Biochemist: The target is a GYD domain-containing protein from Chloroflexota, possibly just one domain of it, and the binder is a nanobody.

The target sequence: MLFFLLANLTDDGLQACVENPDYFAEACDTVKVPGARLLSRYATLGQYDFVVLVEADSAQTMSRLSVVLGANAHVHVESMQAITAHLMSEREEELIRSSEPDRQRSDGPAQAAS

The starting nanobody: EVQLVESGGGVVQPGGSLRLSCAASGFTSGYYFMYWYRQAAGIERELIASITFGGHIRYVDSVKGRFTISRDNSENTMYLQMNSLRAEDTGLYYCARLEFAVSPSGSSKIYWGQGTLVTVSS

Computed backbone of the complex, before any changes:
């Protein structure tokens, strides 16, 4: 299940960023909640300071992540579940899937040449 | 060379108003937060207001409703409009800018201005 974690720094979080400018990134990199994986993080325009893209096995796991990250990173947290917008029927998806090349050949990660 | 310059401090009567400015120069395009701090004599600096890159604004309770932060991106300038000033608002007012690293090899850094003095005289 895919979630957006919407975060605003508390007063303590704003001060923590002044003392350690990488504070939020480090909190995201170190948090461990079974069943949740933080995919990416974004600084955003608008009413939120950060948005984190999360893959989690349940809404209960997201509630647990929200509590742990809220405490560790000094943020107020809201979450939104997201689903991929599928605008195609099952039949249209099947037609596209059957025309795709074999994906099993691209299993290596990209390597820096220089 | 990067620089933050505060201006607009001065002496004002209780109930009066001042507008502080923080002009930023020499910064490249990036992701940053801006802050106002104040320091009264014999006290540590305290955060009073902030604005994030996305424009999310915060105030401490003691200044809510009296102070307004704003930003002019075309002039690279942040402002603090201070209304209904009180004796306890007297102090040295600093702006700060937190520049975030955009690459893994970079380092995020905090920059401070020199401060502008606000005196609310009785």
């Amino acid at each position: 299940m895919l979630f957006f974690l919407l975060a605003n720094l508390t007063d303590d979080g704003l001060q923590a960023c002044v003392e350690n400018p990488d504070y939020f990134a480090e909190a995201c990199d170190t948090v461990k909640v079974p069943g949740a994986r933080l995919l990416s993080r974004y600084a955003t325009l608008g009413q939120y300071d950060f948005v984190v893209l999360v893959e989690a096995d349940s809404a209960q796991t997201m509630s647990r992540l929200s509590v742990v990250l809220g405490a560790n990173a000094h943020v107020h947290v809201e979450s939104m579940q997201a689903i991929t917008a599928h605008l195609m029927s099952e039949r249209e998806e099947e037609l596209i899937r059957s025309s795709e090349p074999d994906r099993q050949r691209s299993d290596g990660p990209a390597q820096a040449a220089s | 060379e990067v620089q933050l310059v505060e201006s607009g401090g001065g002496v004002v009567q209780p109930g009066g108003s001042l507008r502080l400015s923080c002009a930023a120069s020499g910064f490249t395009s990036g992701y940053y937060f801006m802050y106002w701090y104040r320091q009264a004599a014999g006290i540590e600096r305290e955060l009073i207001a902030s604005i994030t890159f996305g424009g999310h604004i915060r105030y401490v309770d003691s200044v809510k409703g009296r102070f307004t932060i704003s930003r002019d991106n075309s002039e690279n300038t942040m402002y603090l409009q201070m209304n209904s000033l009180r004796a306890e608002d007297t102090g040295l007012y600093y702006c700060a800018r937190l520049e975030f690293a955009v690459s893994p090899s970079g380092s995020s850094k905090i920059y401070w201005g020199q401060g502008t003095l606000v005196t609310v005289s009785s």

What is the site like?

Structural biologist: Numbering sequentially along each chain, the target offers helical Leu14, Cys17 and Val18, a loop carrying Pro21 and Asp22, another from Thr44 to Gln47, and strand residues including Asn8, Leu9 and Asp49. All structures and binding effects here are computed, not measured. Each mutant is built on and compared with the template, the best design so far.

Biochemist: With G54L in CDR2 and K109L in CDR3, is binding tightened or loosened?

Structural biologist: Loosened, by the look of the prediction. Binder Gly54 makes a backbone-to-backbone hydrogen bond with target Gly46, while binder Lys109 only grazes target Pro21. The mutant cannot be placed reliably. Leucine may crowd the close approach that glycine allows, but neither replacement can be blamed individually.

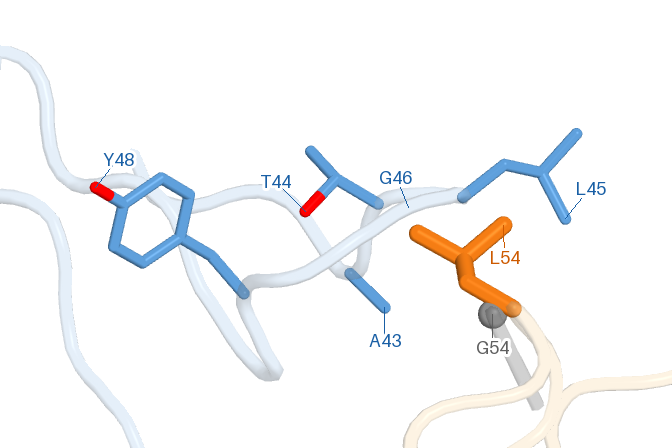
G54L overlaid on the template's pose near target Ala43 to Gly46, with the old side chain gray, the new one orange and target residues blue. The close-ups each come from a single predicted structure, whose polar contacts are dashed; some don't hold up in repeat predictions, and the text doesn't count them.

Biochemist: Does S50Y in CDR2 strengthen or weaken the complex?

Structural biologist: It is predicted to weaken it. Binder Ser50 just brushes target Leu14. There may be too little room for an aromatic ring, though without a dependable model of this complex that remains a guess.

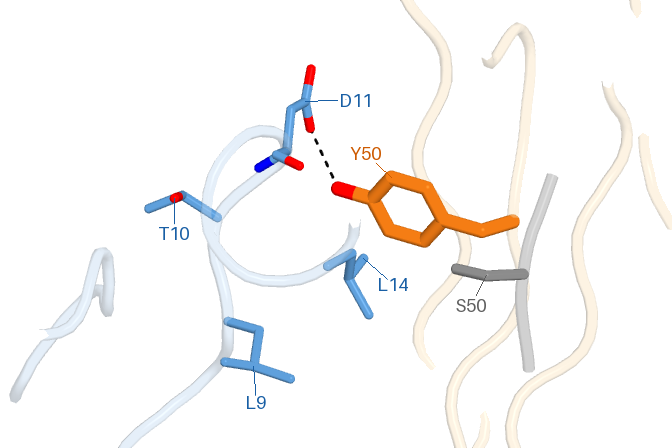
S50Y beside target Leu9, Thr10, Asp11 and Leu14.

Biochemist: Is R58W in CDR2, together with I110Y in CDR3, expected to enhance or reduce affinity?

Structural biologist: Expected to reduce it. Binder Arg58 hydrogen-bonds to the target's Leu9 backbone and lies against its Leu14, while binder Ile110 rests on target Val18. Bulky rings may fit poorly, but the mutant's placement is uncertain and the two effects cannot be separated.

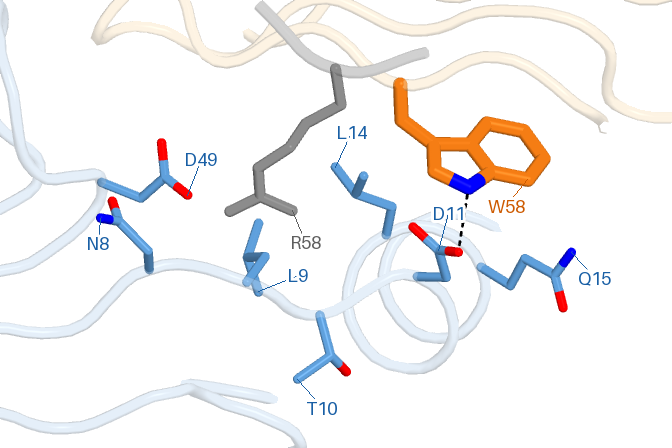
R58W near target Leu9, Asp11, Leu14 and Asp49.

Biochemist: With S108N in CDR3, is binding tightened or loosened?

Structural biologist: Tightened, as modelled, so this becomes the template. Binder Ser108 already touches target Pro21 and hydrogen-bonds to target Asp22. Asparagine keeps both partners and adds a hydrogen bond to the proline's backbone, plausibly because its amide reaches farther. Binder Phe53, Phe100 and Ile110 also gain packing.

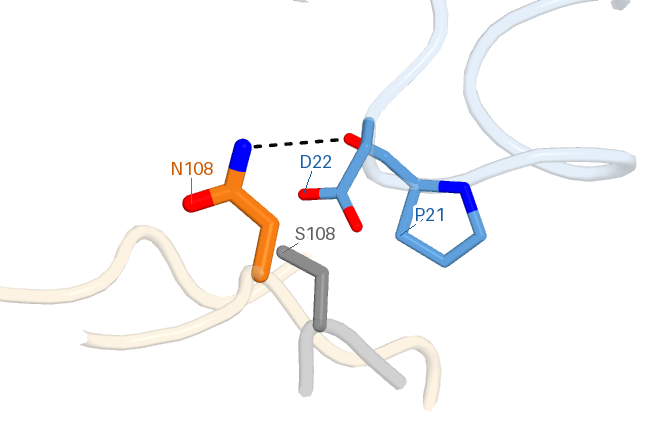
S108N with target Pro21 and Asp22.

Biochemist: Do F53A in CDR2 and K109R in CDR3 strengthen or weaken the complex?

Structural biologist: They strengthen it greatly in the prediction, and both join the template. Binder Phe53 lies against target Thr44 and Leu45, whereas alanine hardly reaches that loop. Binder Tyr31 now settles against target Thr44 and hydrogen-bonds to its backbone, although binder Thr52 loses target Asp49. Binder Arg109, like the lysine, only skims target Pro21. Removing the ring may make room for the tyrosine, but the gain belongs to the pair.

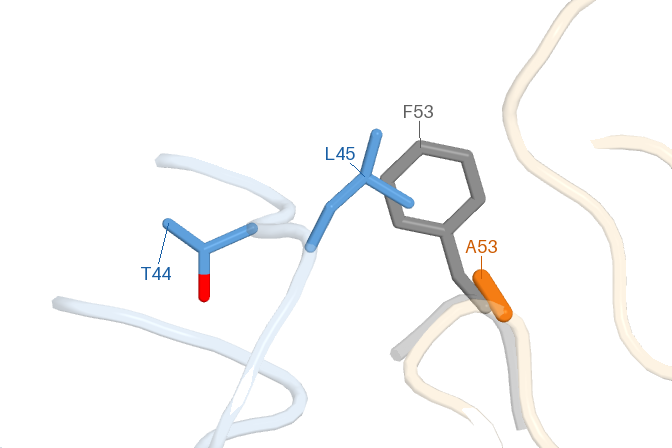
F53A with target Thr44 and Leu45.

Biochemist: Is Y31D in CDR1 expected to be affinity-enhancing or affinity-reducing?

Structural biologist: Expected to be strongly reducing. Binder Tyr31 covers target Ala43, Thr44 and Leu45 and hydrogen-bonds to the target backbone at Thr44 and Asp49. Aspartate retains only the packing on alanine and leucine. It also brings negative charge near target Asp49, which probably adds to the cost.

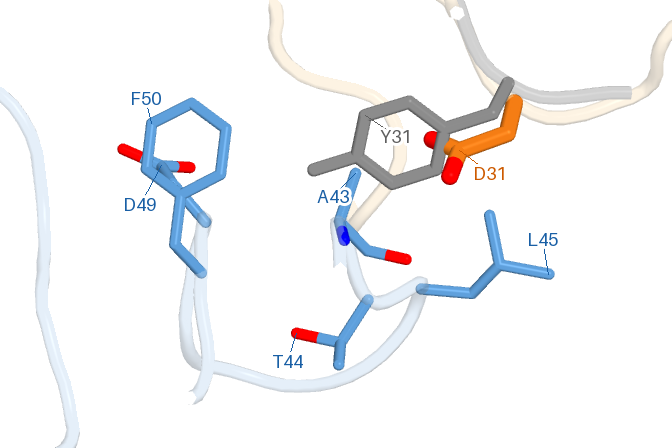
Y31D near target Ala43, Thr44, Leu45 and Asp49.

Biochemist: With A53G, is binding tightened or loosened?

Structural biologist: Loosened, according to the model. Either residue makes only glancing contact with target Leu45, and binder Thr52 even regains its hydrogen bond to target Asp49, so the contacts offer no clear explanation. Glycine may leave CDR2 too flexible.

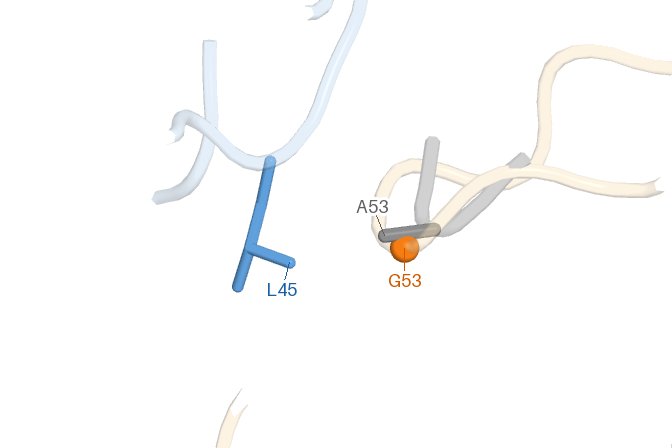
A53G beside target Leu45.

Biochemist: Does going back to serine, N108S, strengthen or weaken the complex?

Structural biologist: It weakens the predicted complex. Serine still bonds to target Asp22 but loses the hydrogen bond to the target's Pro21 backbone, supporting the idea that the amide's reach matters. Binder Tyr31 also loses its bond to target Thr44.

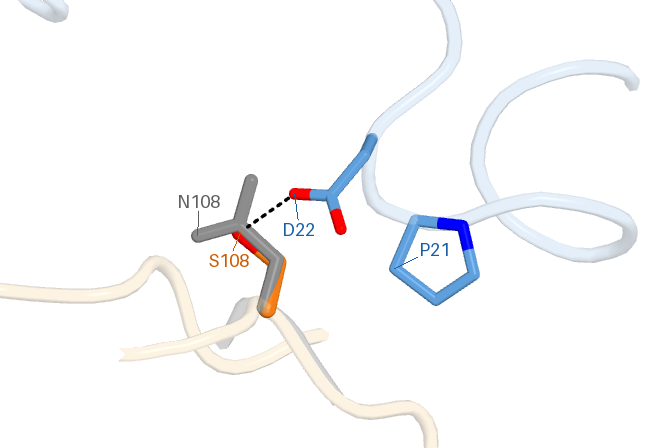
N108S with target Pro21 and Asp22.

Biochemist: Is F33R in CDR1 expected to enhance or reduce affinity?

Structural biologist: Expected to reduce it sharply. Binder Phe33 nestles against target Leu9, Leu14 and Asp49. Arginine forms a salt bridge and a backbone hydrogen bond with that aspartate but abandons the leucines, and binder Tyr31 loses contacts with target Ala43 and Thr44. Pairing charges apparently cannot repay the lost hydrophobic packing.

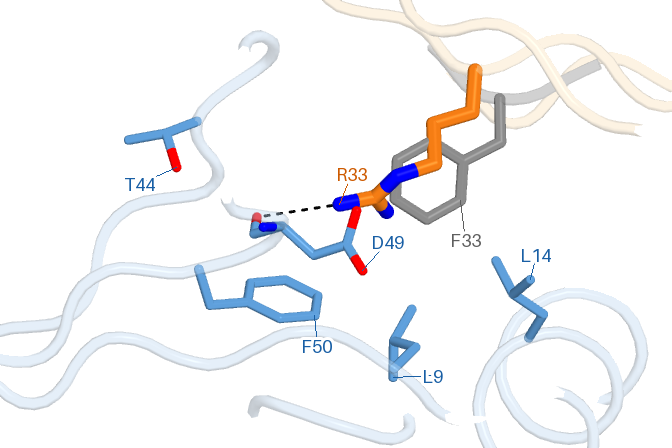
F33R among target Leu9, Leu14, Thr44 and Asp49.

Biochemist: With Y31S, is binding tightened or loosened?

Structural biologist: Much loosened, by the look of the prediction. Serine scarcely reaches target Ala43, Thr44 and Leu45 and makes none of tyrosine's hydrogen bonds. Binder His56 also loses its bond to target Gly46. A small polar side chain seems a poor cover for this patch, even without a charge.

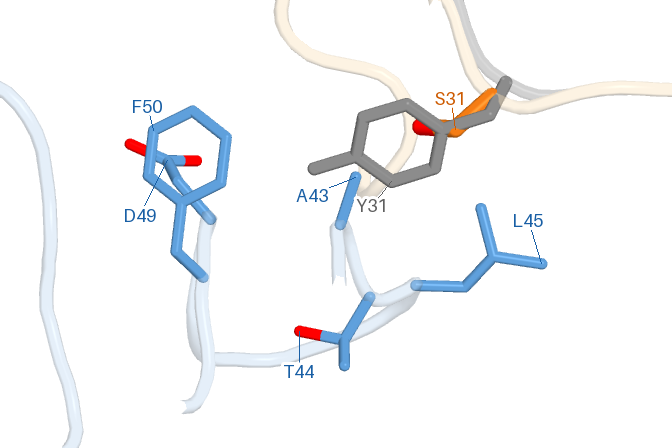
Y31S near target Ala43, Thr44, Leu45 and Asp49.

Biochemist: Does R109I strengthen or weaken the complex?

Structural biologist: Neither, as computed, so the template keeps arginine. Both side chains merely graze target Pro21, which suggests that charge at this position contributes little.

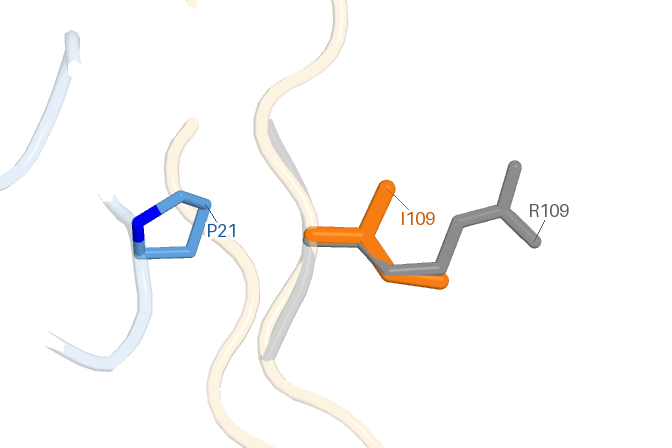
R109I beside target Pro21.

Biochemist: Is L98I in CDR3 expected to be affinity-enhancing or affinity-reducing?

Structural biologist: Expected to be reducing. Binder Leu98 spans target Cys17 and Pro21. Isoleucine keeps the cysteine but trades the proline for target Val18, and binder Phe33 slips off target Asp49. The isomers are similarly hydrophobic, so where the side chain branches probably matters.

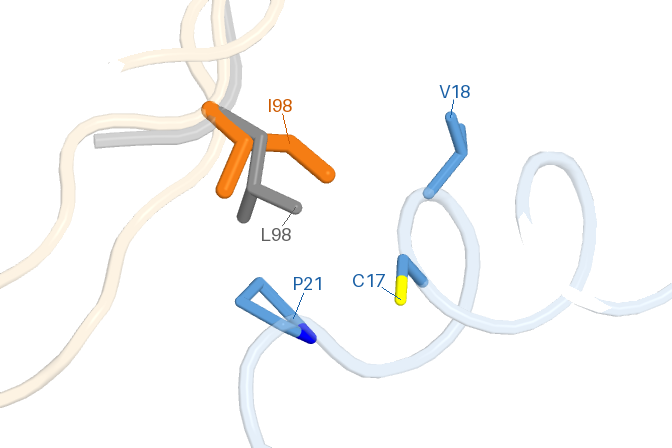
L98I with target Cys17, Val18 and Pro21.

Biochemist: With R58M, is binding tightened or loosened?

Structural biologist: Seemingly neither, in the model, and the template stands. Binder Arg58 has a salt bridge with target Asp11 and a hydrogen bond to the target's Leu9 backbone. Methionine instead leans on target Asp11 and Leu14, while binder Leu47 meets target Gln15. The added packing may offset the lost polar contacts.

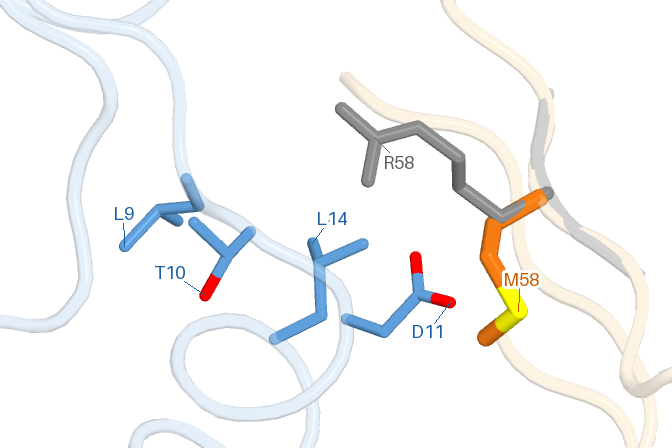
R58M beside target Leu9, Thr10, Asp11 and Leu14.

Biochemist: Does H56R in CDR2 strengthen or weaken the complex?

Structural biologist: It is predicted to strengthen it, and this mutant becomes the template. Binder His56 hydrogen-bonds to the target backbone at Gly46 and Gln47. Arginine reaches the target's strands instead, bonding to Asn8 and the Leu9 backbone and forming a salt bridge with Asp49. Its length and charge seem to suit that spot, even though binder Arg58 gives up its own bond to target Leu9.

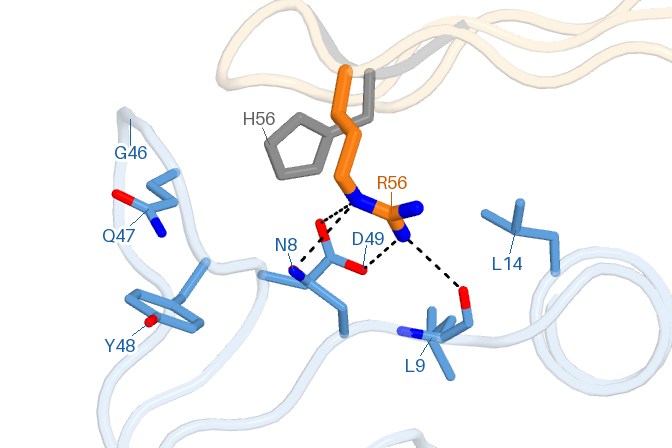
H56R among target Asn8, Leu9, Gly46, Gln47 and Asp49.

Biochemist: Is Y35I in CDR1 expected to enhance or reduce affinity?

Structural biologist: Expected to do neither, so tyrosine stays. Binder Tyr35 lies across target Leu14 and Val18 and hydrogen-bonds to that leucine's backbone. Isoleucine keeps only the leucine packing. New framework contacts may compensate, as binder Tyr37 bonds to target Gln15 and binder Leu47 meets target Leu14.

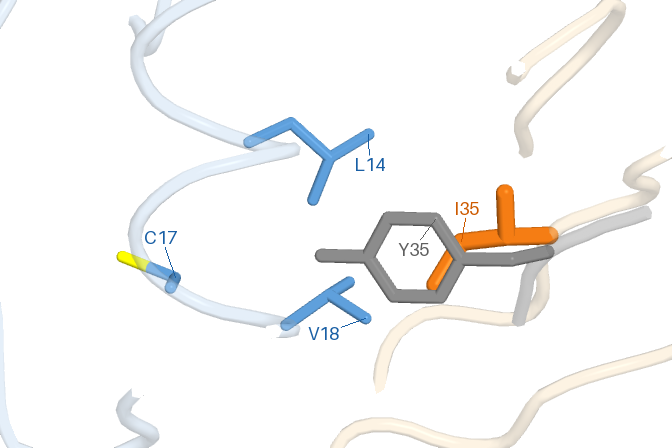
Y35I with target Leu14, Cys17 and Val18.

Biochemist: With Y31V, is binding tightened or loosened?

Structural biologist: Seemingly neither, in the prediction, and the template is unchanged. Valine loses tyrosine's hydrogen bonds and only brushes target Ala43 and Leu45, while binder Phe33 gains target Phe50. Serine has similar contacts, so they don't explain the difference. Perhaps a nonpolar side chain is better tolerated here, or binder Arg56, absent from the serine and aspartate mutants, cushions the loss.

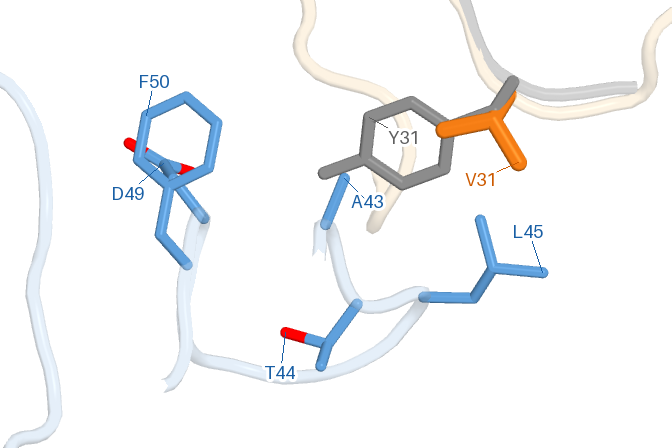
Y31V near target Ala43, Leu45, Asp49 and Phe50.

Biochemist: Does T52R in CDR2 strengthen or weaken the complex?

Structural biologist: It weakens the modelled complex. Binder Thr52 sits at the edge of contact with target Leu14 and Asp49. Arginine presses on both, forms a salt bridge with the aspartate and bonds to the target's Leu9 backbone. However, binder Arg56 loses that same backbone bond and binder Arg58 loses target Leu14. The clustered arginines probably compete for partners and repel one another.

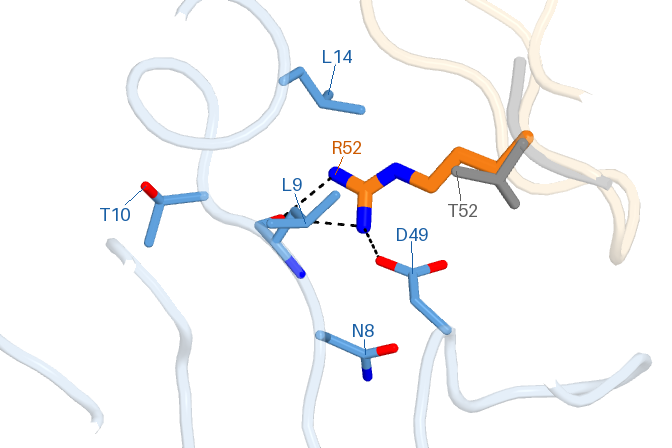
T52R among target Asn8, Leu9, Leu14 and Asp49.

Biochemist: Is N108M expected to be affinity-enhancing or affinity-reducing?

Structural biologist: Expected to be strongly reducing. Methionine still touches target Pro21 but loses the hydrogen bonds to it and to target Asp22, and binder Leu98 leaves target Cys17. This loop appears to need a polar partner.

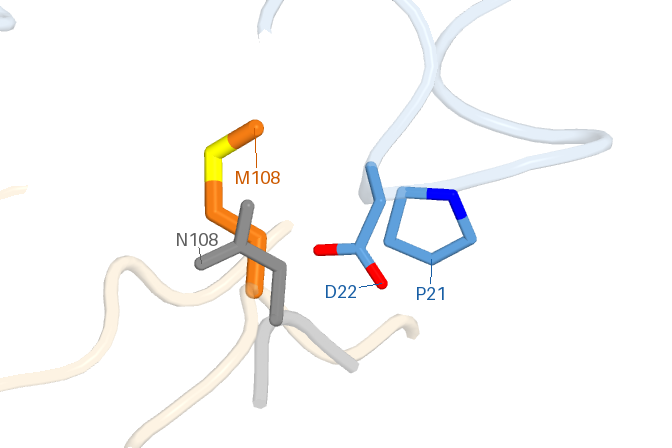
N108M with target Pro21 and Asp22.

Biochemist: With Y31V and A53I together, is binding tightened or loosened?

Structural biologist: Loosened, as computed. Binder Ile53 rests against target Leu45, while binder Val31 lacks tyrosine's hydrogen bonds and just skims target Ala43. Since Y31V alone changes little on this template, the bulkier isoleucine is the likely cause, at least alongside valine.

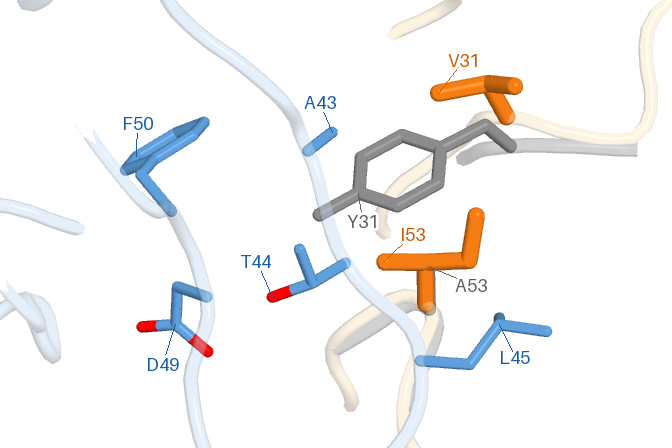
Y31V and A53I near target Ala43, Thr44, Leu45 and Asp49.

Biochemist: Which design comes out best overall?

Structural biologist: The one carrying F53A, H56R, S108N and K109R. It is predicted to bind far better than the starting nanobody, and its interface is modelled with confidence.

Its sequence: EVQLVESGGGVVQPGGSLRLSCAASGFTSGYYFMYWYRQAAGIERELIASITAGGRIRYVDSVKGRFTISRDNSENTMYLQMNSLRAEDTGLYYCARLEFAVSPSGSNRIYWGQGTLVTVSS

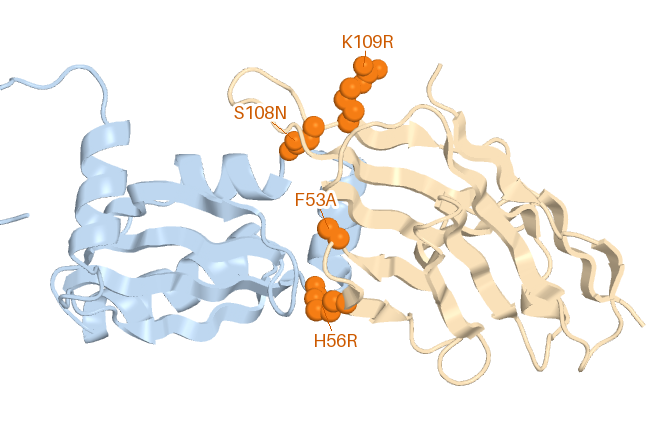
The whole final complex, with the target pale blue, the binder pale orange and side chains that differ from the start as orange spheres.

Biochemist: So what does this target want from a binder?

Structural biologist: The predictions favor a hydrophobic center with polar contacts around it. Binder Phe33, Tyr35, Leu98 and Ile110, helped by framework Tyr37 and Trp112, cover target Leu9, Leu14, Cys17, Val18 and Pro21, while binder Phe100 meets target Phe50. Binder position 56 does best with arginine reaching target Asn8 and Asp49, and position 108 with asparagine bonding to target Pro21 and Asp22. Facing the target's Thr44 loop, the favored binder pair is Tyr31 and a small Ala53. Individually, valine at binder position 31, isoleucine at 35 or 109, and methionine at 58 are tolerated.

On the binder, the predictions argue against aspartate or serine at 31, arginine at 33 or 52, tyrosine at 50, glycine and probably bulk at 53, isoleucine at 98, and methionine at 108. They favor a salt bridge to target Asp49 when it leaves the neighboring hydrophobic packing intact.